# Reshaping a minibinder for a tetratricopeptide repeat protein

A tyrosine sat on a loop among the helices of our target, offering a ring to lean on and a hydroxyl for hydrogen bonding. That target was a tetratricopeptide repeat protein from uncultured Acetatifactor sp., and our binder had 85 residues. Every structure and binding change here was computed, and none was confirmed by measurement.

The target sequence: MAGRLEEACAEAKEALRLDAEDINVLTMAGDLFSQTGECEKALSCWDRAYANDSTQISCLFSKAELYASMGRTEEAIGQYEEILAWLEGQGYNMELEGAHPRRRIQELRGEGCVPHSVQEIFPPIQAI

The starting binder: KRRLREPPNAGANPAYAYGFYLDFLAIVESPDATPEEVEEAYDVMEEFLRENDLDELIPVLRKNRKTKVDLKPFRELFLKRFFAQ

This is the structural model for those sequences.
């Protein structure tokens, strides 16, 4: 595991050297830096990817969860609020696509209204 | 060029899978995406489904891919299946 991760990070660093502003390179590098604990490098990569293309919504999810893991709760909440605003602006179903960001915000605020069962938020698939 | 890239640890962290899913939708529902970008996104999503024990969703996705009919059935199944854990 660690050897493969170090190799992947080396490949990401080389790809960044070759094309520092390519969105795909930036998101790959951000993901890999987060796995190696290089958190500020990861956030920087995701920030640059999102700044270059604001349709890269996954960067906001990645930042939110990294902030949360670092204990930077208000920054994590801010990212999820931005995601919710995007979902609403695109016309997505807030009871479906919005459920996860809203649950995460509640959890991050320490509000005790999170269901004990995932089924209450994400009911089991019934039509398979 | 817009590319869908499979996130690391997606099976272990629902937030990464959710971001990947929204990136997928943003590409395949975009009026500006090229046919090549759309086909690549579907290929990457199918691979993700196989790698994450969500193979039962592949027929649903392929129906949408072929007919371009509403993604809603896939969207509902993906979110419920992947985040019901």
């Amino acid at each position: 595991m660690a050897g493969r991760l170090e190799e992947a990070c080396a490949e990401a660093k080389e790809a960044l050297r070759l094309d520092a502003e390519d969105i795909n390179v930036l998101t790959m590098a951000g993901d890999l830096f987060s796995q190696t604990g290089e958190c500020e490098k990861a956030l920087s990569c995701w920030d640059r990817a999102y700044a270059n293309d604001s349709t890269q919504i996954s960067c906001l999810f990645s930042k939110a969860e990294l902030y949360a893991s670092m204990g930077r709760t208000e920054e994590a909440i801010g990212q999820y609020e931005e995601i919710l605003a995007w979902l609403e602006g695109q016309g997505y179903n807030m009871e479906l696509e919005g459920a996860h960001p809203r649950r995460r915000i509640q959890e991050l605020r320490g509000e005790g209204c999170v269901p004990h069962s995932v089924q209450e938020i994400f009911p089991p698939i019934q039509a398979i | 060029k817009r590319r869908l890239r499979e996130p690391p640890n997606a099976g272990a962290n629902p937030a990464y899978a959710y971001g990947f899913y929204l990136d997928f939708l943003a590409i395949v529902e975009s009026p500006d995406a090229t046919p090549e970008e759309v086909e690549e996104a579907y290929d990457v999503m199918e691979e993700f489904l196989r790698e994450n024990d969500l193979d039962e969703l592949i027929p649903v996705l392929r129906k949408n891919r072929k007919t371009k009919v509403d993604l809603k059935p896939f969207r509902e199944l993906f979110l419920k299946r992947f985040f019901a854990q």

In the starting model, the binder's N-terminal loop lay along target N24, D31 and Q35. Its first helix ran past target I57, S58, F61, Y92 and H100, and its fourth met L96 and E97. Each candidate was built on the best design so far, which we will call the template.

## 1. Candidate D23N

Following D23N, in the binder's first helix, predicted binding was enhanced. The aspartate had hydrogen-bonded to target S58 and the backbone of I57 and S58. Asparagine kept those bonds and also rested against Q56. A neutral amide can donate as well as accept hydrogen bonds, which may have suited this loop-to-helix junction. This became the template.

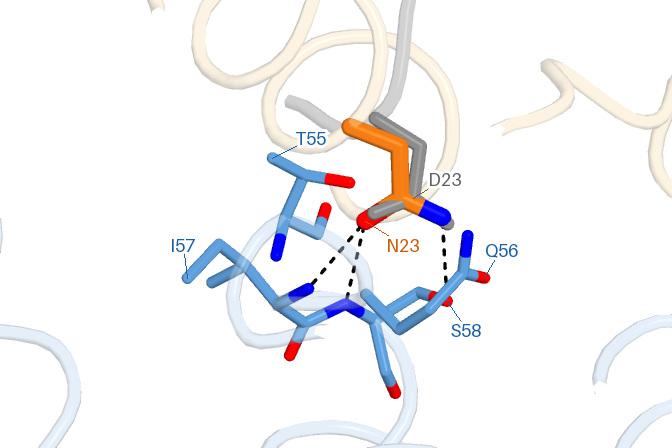
D23N beside target T55, Q56, I57 and S58, with the old side chain gray, the new one orange and target residues blue. Only one of the repeated predictions is pictured each time, with dashes for its possible hydrogen bonds; the text follows the consensus of the predictions, so the two can differ.

## 2. Candidate E76M

The thing to know about E76M, in the fourth helix, was that it left the predicted interaction essentially alone. Glutamate and methionine both lay against target L96, so the greasier side chain found no new partner. The template stayed.

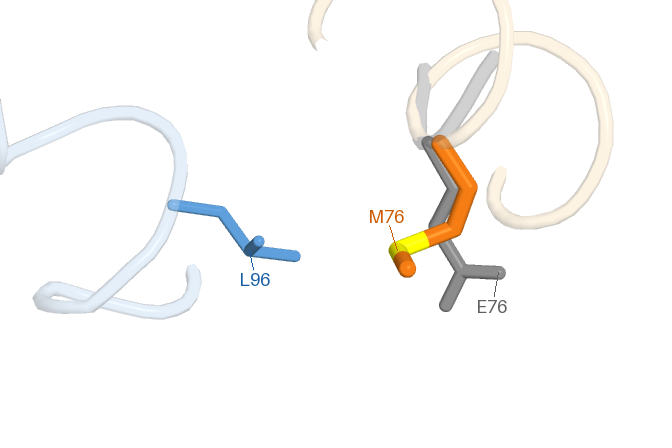
E76M next to target L96.

## 3. Candidate R2L with N23S

Of the two, the template and the R2L/N23S variant, the better predicted binder was the template, which we kept. In the N-terminal loop, leucine traded the arginine's salt bridge with target D53 for contact with T55. Serine at 23 bonded to the backbone of T55 and S58 but lost the packing against Q56 and S58. Either mutation could have been responsible.

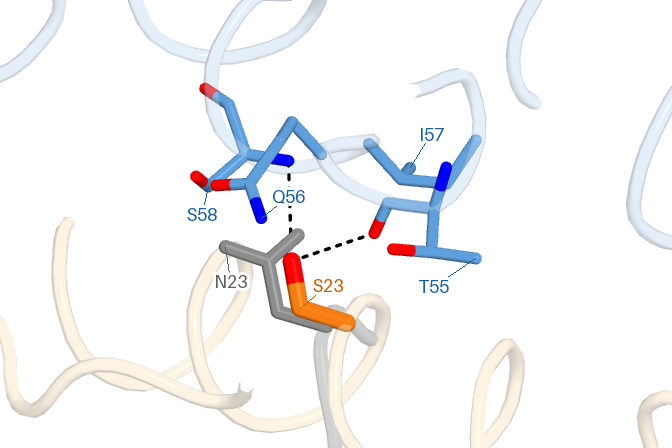
N23S with target T55, Q56, I57 and S58.

## 4. Candidate L22G

Introduced into the first helix, L22G was a severe setback for predicted binding. The leucine had nestled against target I57; with glycine, the binder could not be placed reliably at all. Glycine both removes hydrophobic surface and loosens a helix, and either might explain the result. We kept the template.

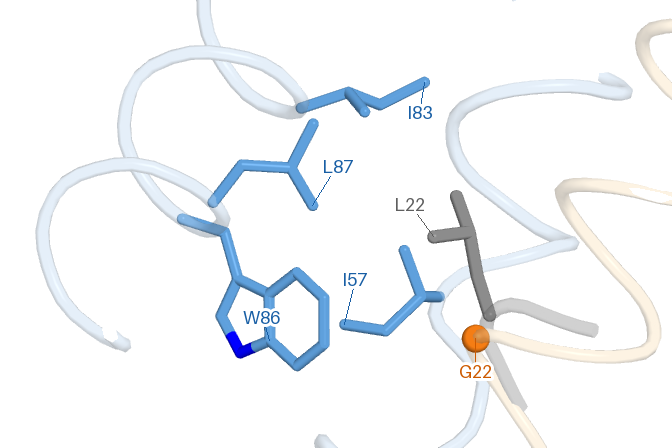
L22G, with the variant laid onto the earlier pose, near target I57, I83, W86 and L87.

## 5. Candidate A26V

As a result of A26V, one helical turn further along, predicted affinity was neither gained nor lost. Valine touched target T55 and W86, as alanine had. The binder shifted, bringing its L22 against target F61 but breaking its E29 bond to Y92, perhaps an even exchange. The template stood.

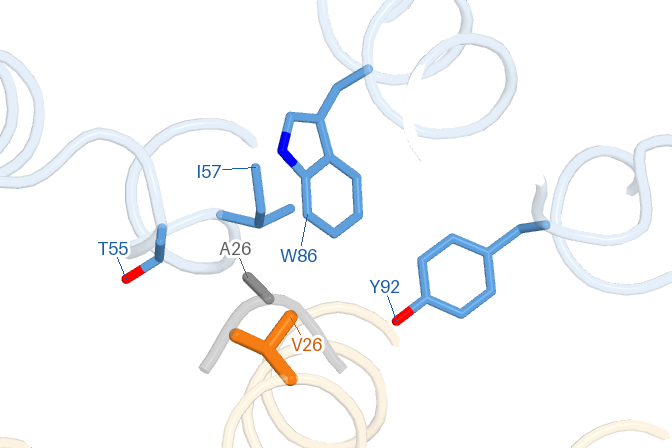
A26V among target T55, I57, W86 and Y92.

## 6. Candidate A15S with F83E

Following A15S in the first helix and F83E in the fourth, modelled binding improved. The alanine had leaned on target F61, whereas serine, in a shifted pose, hydrogen-bonded to E65, Y80 and H100. At 83, a ring against H100 gave way to a glutamate that only grazed A99 and R103. A hydroxyl among polar partners is an attractive explanation, but neither mutation was tested alone. Both entered the template.

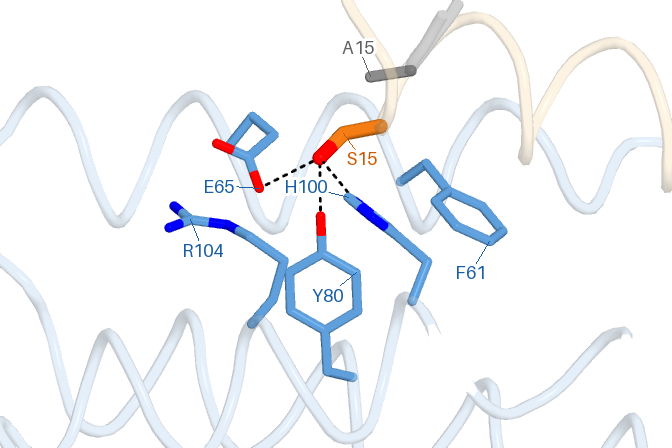
A15S with target F61, E65, Y80, H100 and R104.

## 7. Candidate Y18L

The thing to know about Y18L, in the first helix, was that the predicted interaction hardly changed. The tyrosine had lain against target F61 and H100; leucine covered both and reached P101. Hydrophobic bulk apparently sufficed here without a ring. The template kept its tyrosine.

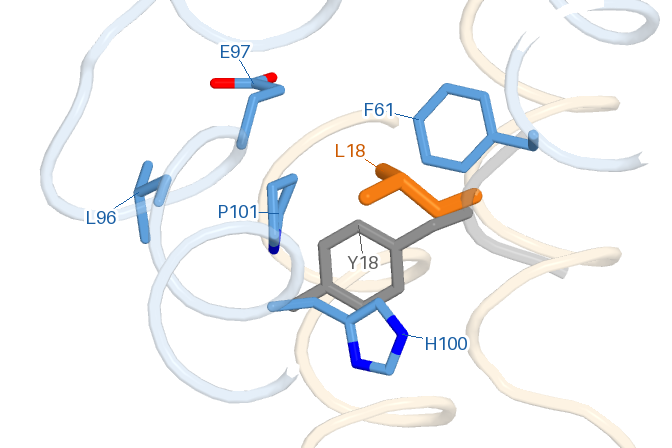
Y18L beside target F61, L96, E97, H100 and P101.

## 8. Candidate G19M

Between the template and the G19M variant, the prediction favored the template by a wide margin. This first-helix glycine had just brushed target I57, S58 and F61. Methionine pressed against S58 and F61, while binder S15 lost its bond to E65 and the N-terminal loop lost contact with N24 and Q35. The helix probably passed too close to the target for a long side chain. Glycine stayed.

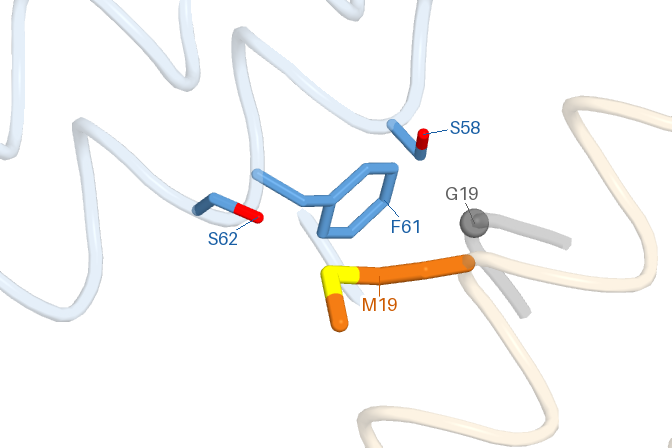
G19M facing target S58, F61 and S62.

## 9. Candidate N23D

Introduced into the current template, the reversal N23D was a neutral change for predicted binding. Aspartate still hydrogen-bonded to target S58 and nearby backbone, though it gave up T55 and Q56. Elsewhere, contacts were both gained and lost. Asparagine's earlier advantage therefore seemed to depend on the surrounding design, but it remained in the template.

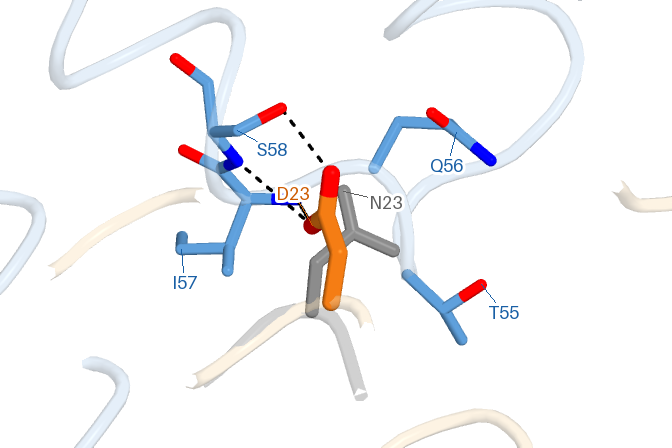
N23D with target T55, Q56, I57 and S58.

## 10. Candidate R3M

With R3M in the N-terminal loop, computed affinity was neither gained nor lost. Both residues lay against target N24 and bonded to Q56 through their own backbone. Neither contact needs a positive charge, which probably explained the tolerance. The template was unchanged.

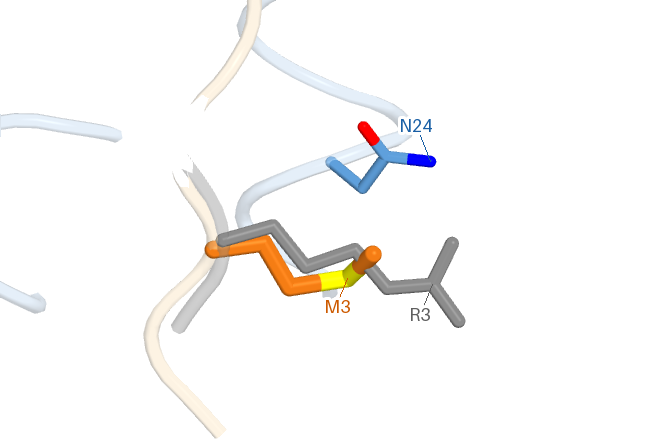
R3M against target N24.

## 11. Candidate Y18L with L79A

Following Y18L together with L79A, predicted binding was reduced. Leucine at 18 again covered target F61, H100 and P101. In the fourth helix, alanine at 79 kept L96 but lost E97, and binder Y21 and L22 also stopped packing against E97. Since Y18L alone had been neutral, suspicion fell on L79A or the combination. We carried neither forward.

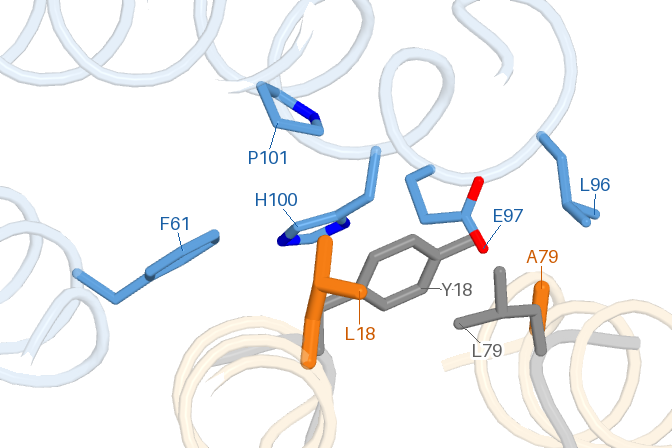
Y18L and L79A with target F61, L96, E97, H100 and P101.

## 12. Candidate E29D

The thing to know about E29D, in the first helix, was that it weakened the predicted interaction. Aspartate preserved the hydrogen bond to target Y92, but the binder moved, losing its N-terminal contacts with N24 and the packing of S15 against H100. The shorter side chain may have kept its bond at the expense of the wider fit. The template retained glutamate.

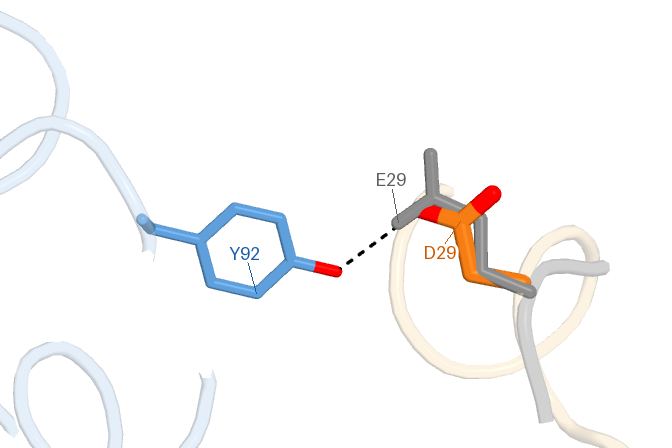
E29D and target Y92.

## 13. Candidate A26F

Of the template and the A26F variant, the template was by far the better predicted binder. Phenylalanine met the same target residues as alanine, T55 and W86, but neighboring hydrogen bonds disappeared, from binder N23 to T55 and from E29 to Y92. A space that had tolerated valine was probably too tight for a ring. Alanine stayed.

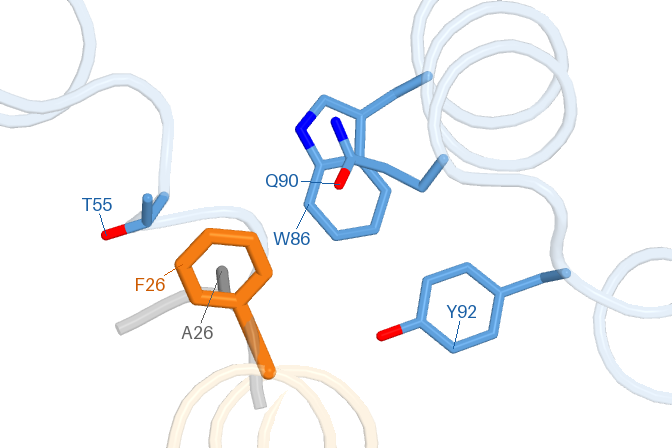
A26F among target T55, W86, Q90 and Y92.

## 14. Candidate L79Y

Introduced into the fourth helix, L79Y made little difference to predicted binding. Tyrosine kept the leucine's contacts with target L96 and E97 and added a hydrogen bond to the L96 backbone. As the pose shifted, however, binder Y21 and R75 lost packing against E97 and Y92 respectively, possibly cancelling any benefit. The template held.

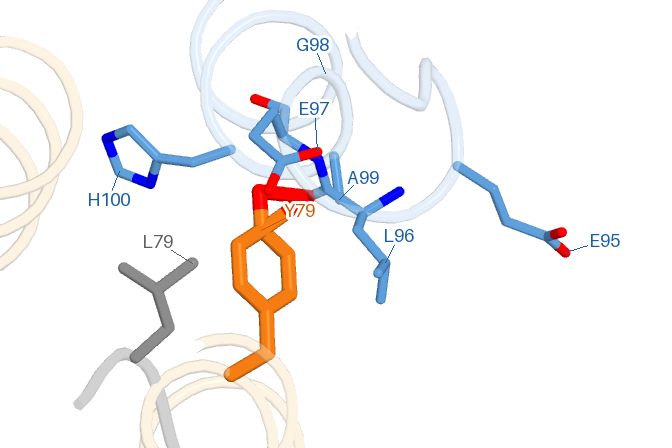
L79Y along target E95 to H100.

## 15. Candidate R5H with P14V

As a result of R5H and P14V, much predicted affinity was lost. In the N-terminal loop, the arginine had lain against target T27 and formed a salt bridge with D31; histidine, shorter and mostly uncharged, found no lasting partner. Valine at 14, early in the first helix, pressed on H100 where proline had only skimmed it, and the pose moved. The lost salt bridge was a plausible cause, though it was not isolated. We kept the template.

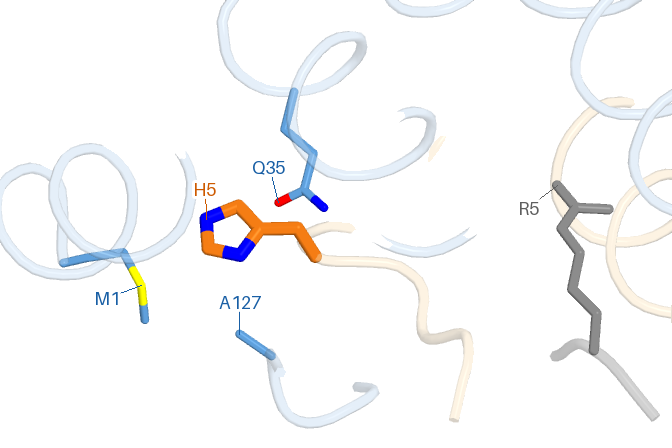
R5H, with the old binder laid onto the new pose, and target M1, Q35 and A127.

## 16. Candidate L79G

Following L79G, predicted binding was enhanced. Where leucine had packed against target L96 and E97, glycine scarcely reached L96. Binder Y18 took over from Y21 at E97, packing against it and bonding to its backbone, and N13 gained a bond to E65. That rearrangement may have helped, but size alone could not explain this position: tyrosine had been neutral, and alanine had appeared in a poorer double mutant. This became the template.

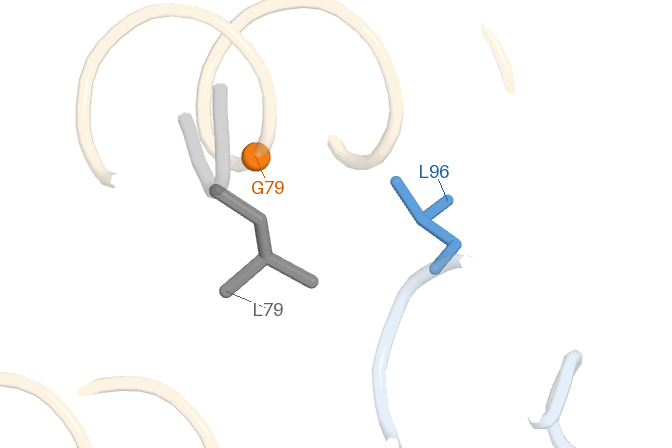
L79G near target L96, with the old binder laid onto the new pose.

## 17. Candidate Y16L

The thing to know about Y16L, in the first helix, was that it strengthened the predicted interaction. The tyrosine had touched target S62 and E65, and leucine touched only E65. Hydrogen bonds from binder S15 to E65 and from N23 to S58 also dropped out, so the contacts did not explain the gain. The mutation joined the template.

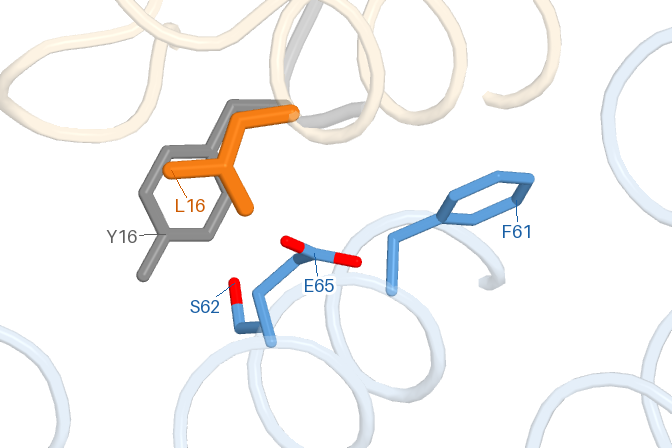
Y16L beside target F61, S62 and E65.

## What this target wanted

The best design overall carried A15S, Y16L, D23N, L79G and F83E. It was predicted to bind far better than the starting binder, with a confidently modelled interface.

Its sequence: KRRLREPPNAGANPSLAYGFYLNFLAIVESPDATPEEVEEAYDVMEEFLRENDLDELIPVLRKNRKTKVDLKPFRELFGKRFEAQ

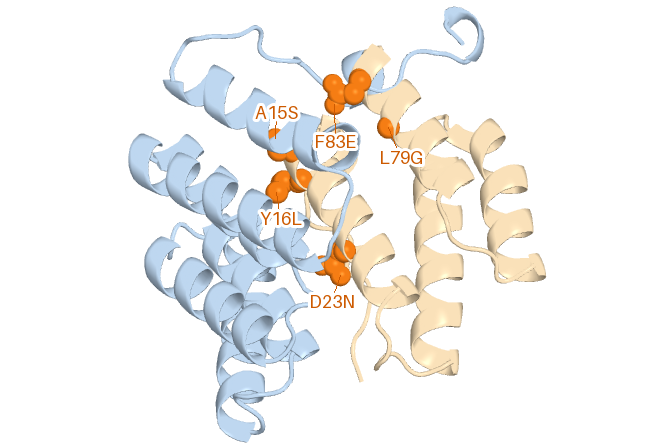
The final complex, with the target pale blue, the binder pale orange and side chains that differ from the start shown as orange spheres.

The predictions favored a close-fitting first helix with a hydrophobic center: tyrosine or leucine at binder position 18 against target F61 and H100, and leucine at 22, which finished against F61, L87 and E97. Small residues suited the tight spots, with glycine at 19 and alanine or valine at 26. Around these sat polar side chains: serine at 15 for target Y80 and H100, asparagine or aspartate at 23 for the backbone near S58, and glutamate at 29 for Y92.

The favored design also paired binder R2, R5, R75 and E83 with target D53, D31, E97 and R103 respectively, although none of these side chains was tested alone. In their final context, leucine at 16 and glycine at 79 were preferred, while 3 and 76 tolerated methionine. Above all, the predictions argued against crowding 19 or 26 and against stripping the side chain from 22, and less strongly against shortening the glutamate at 29.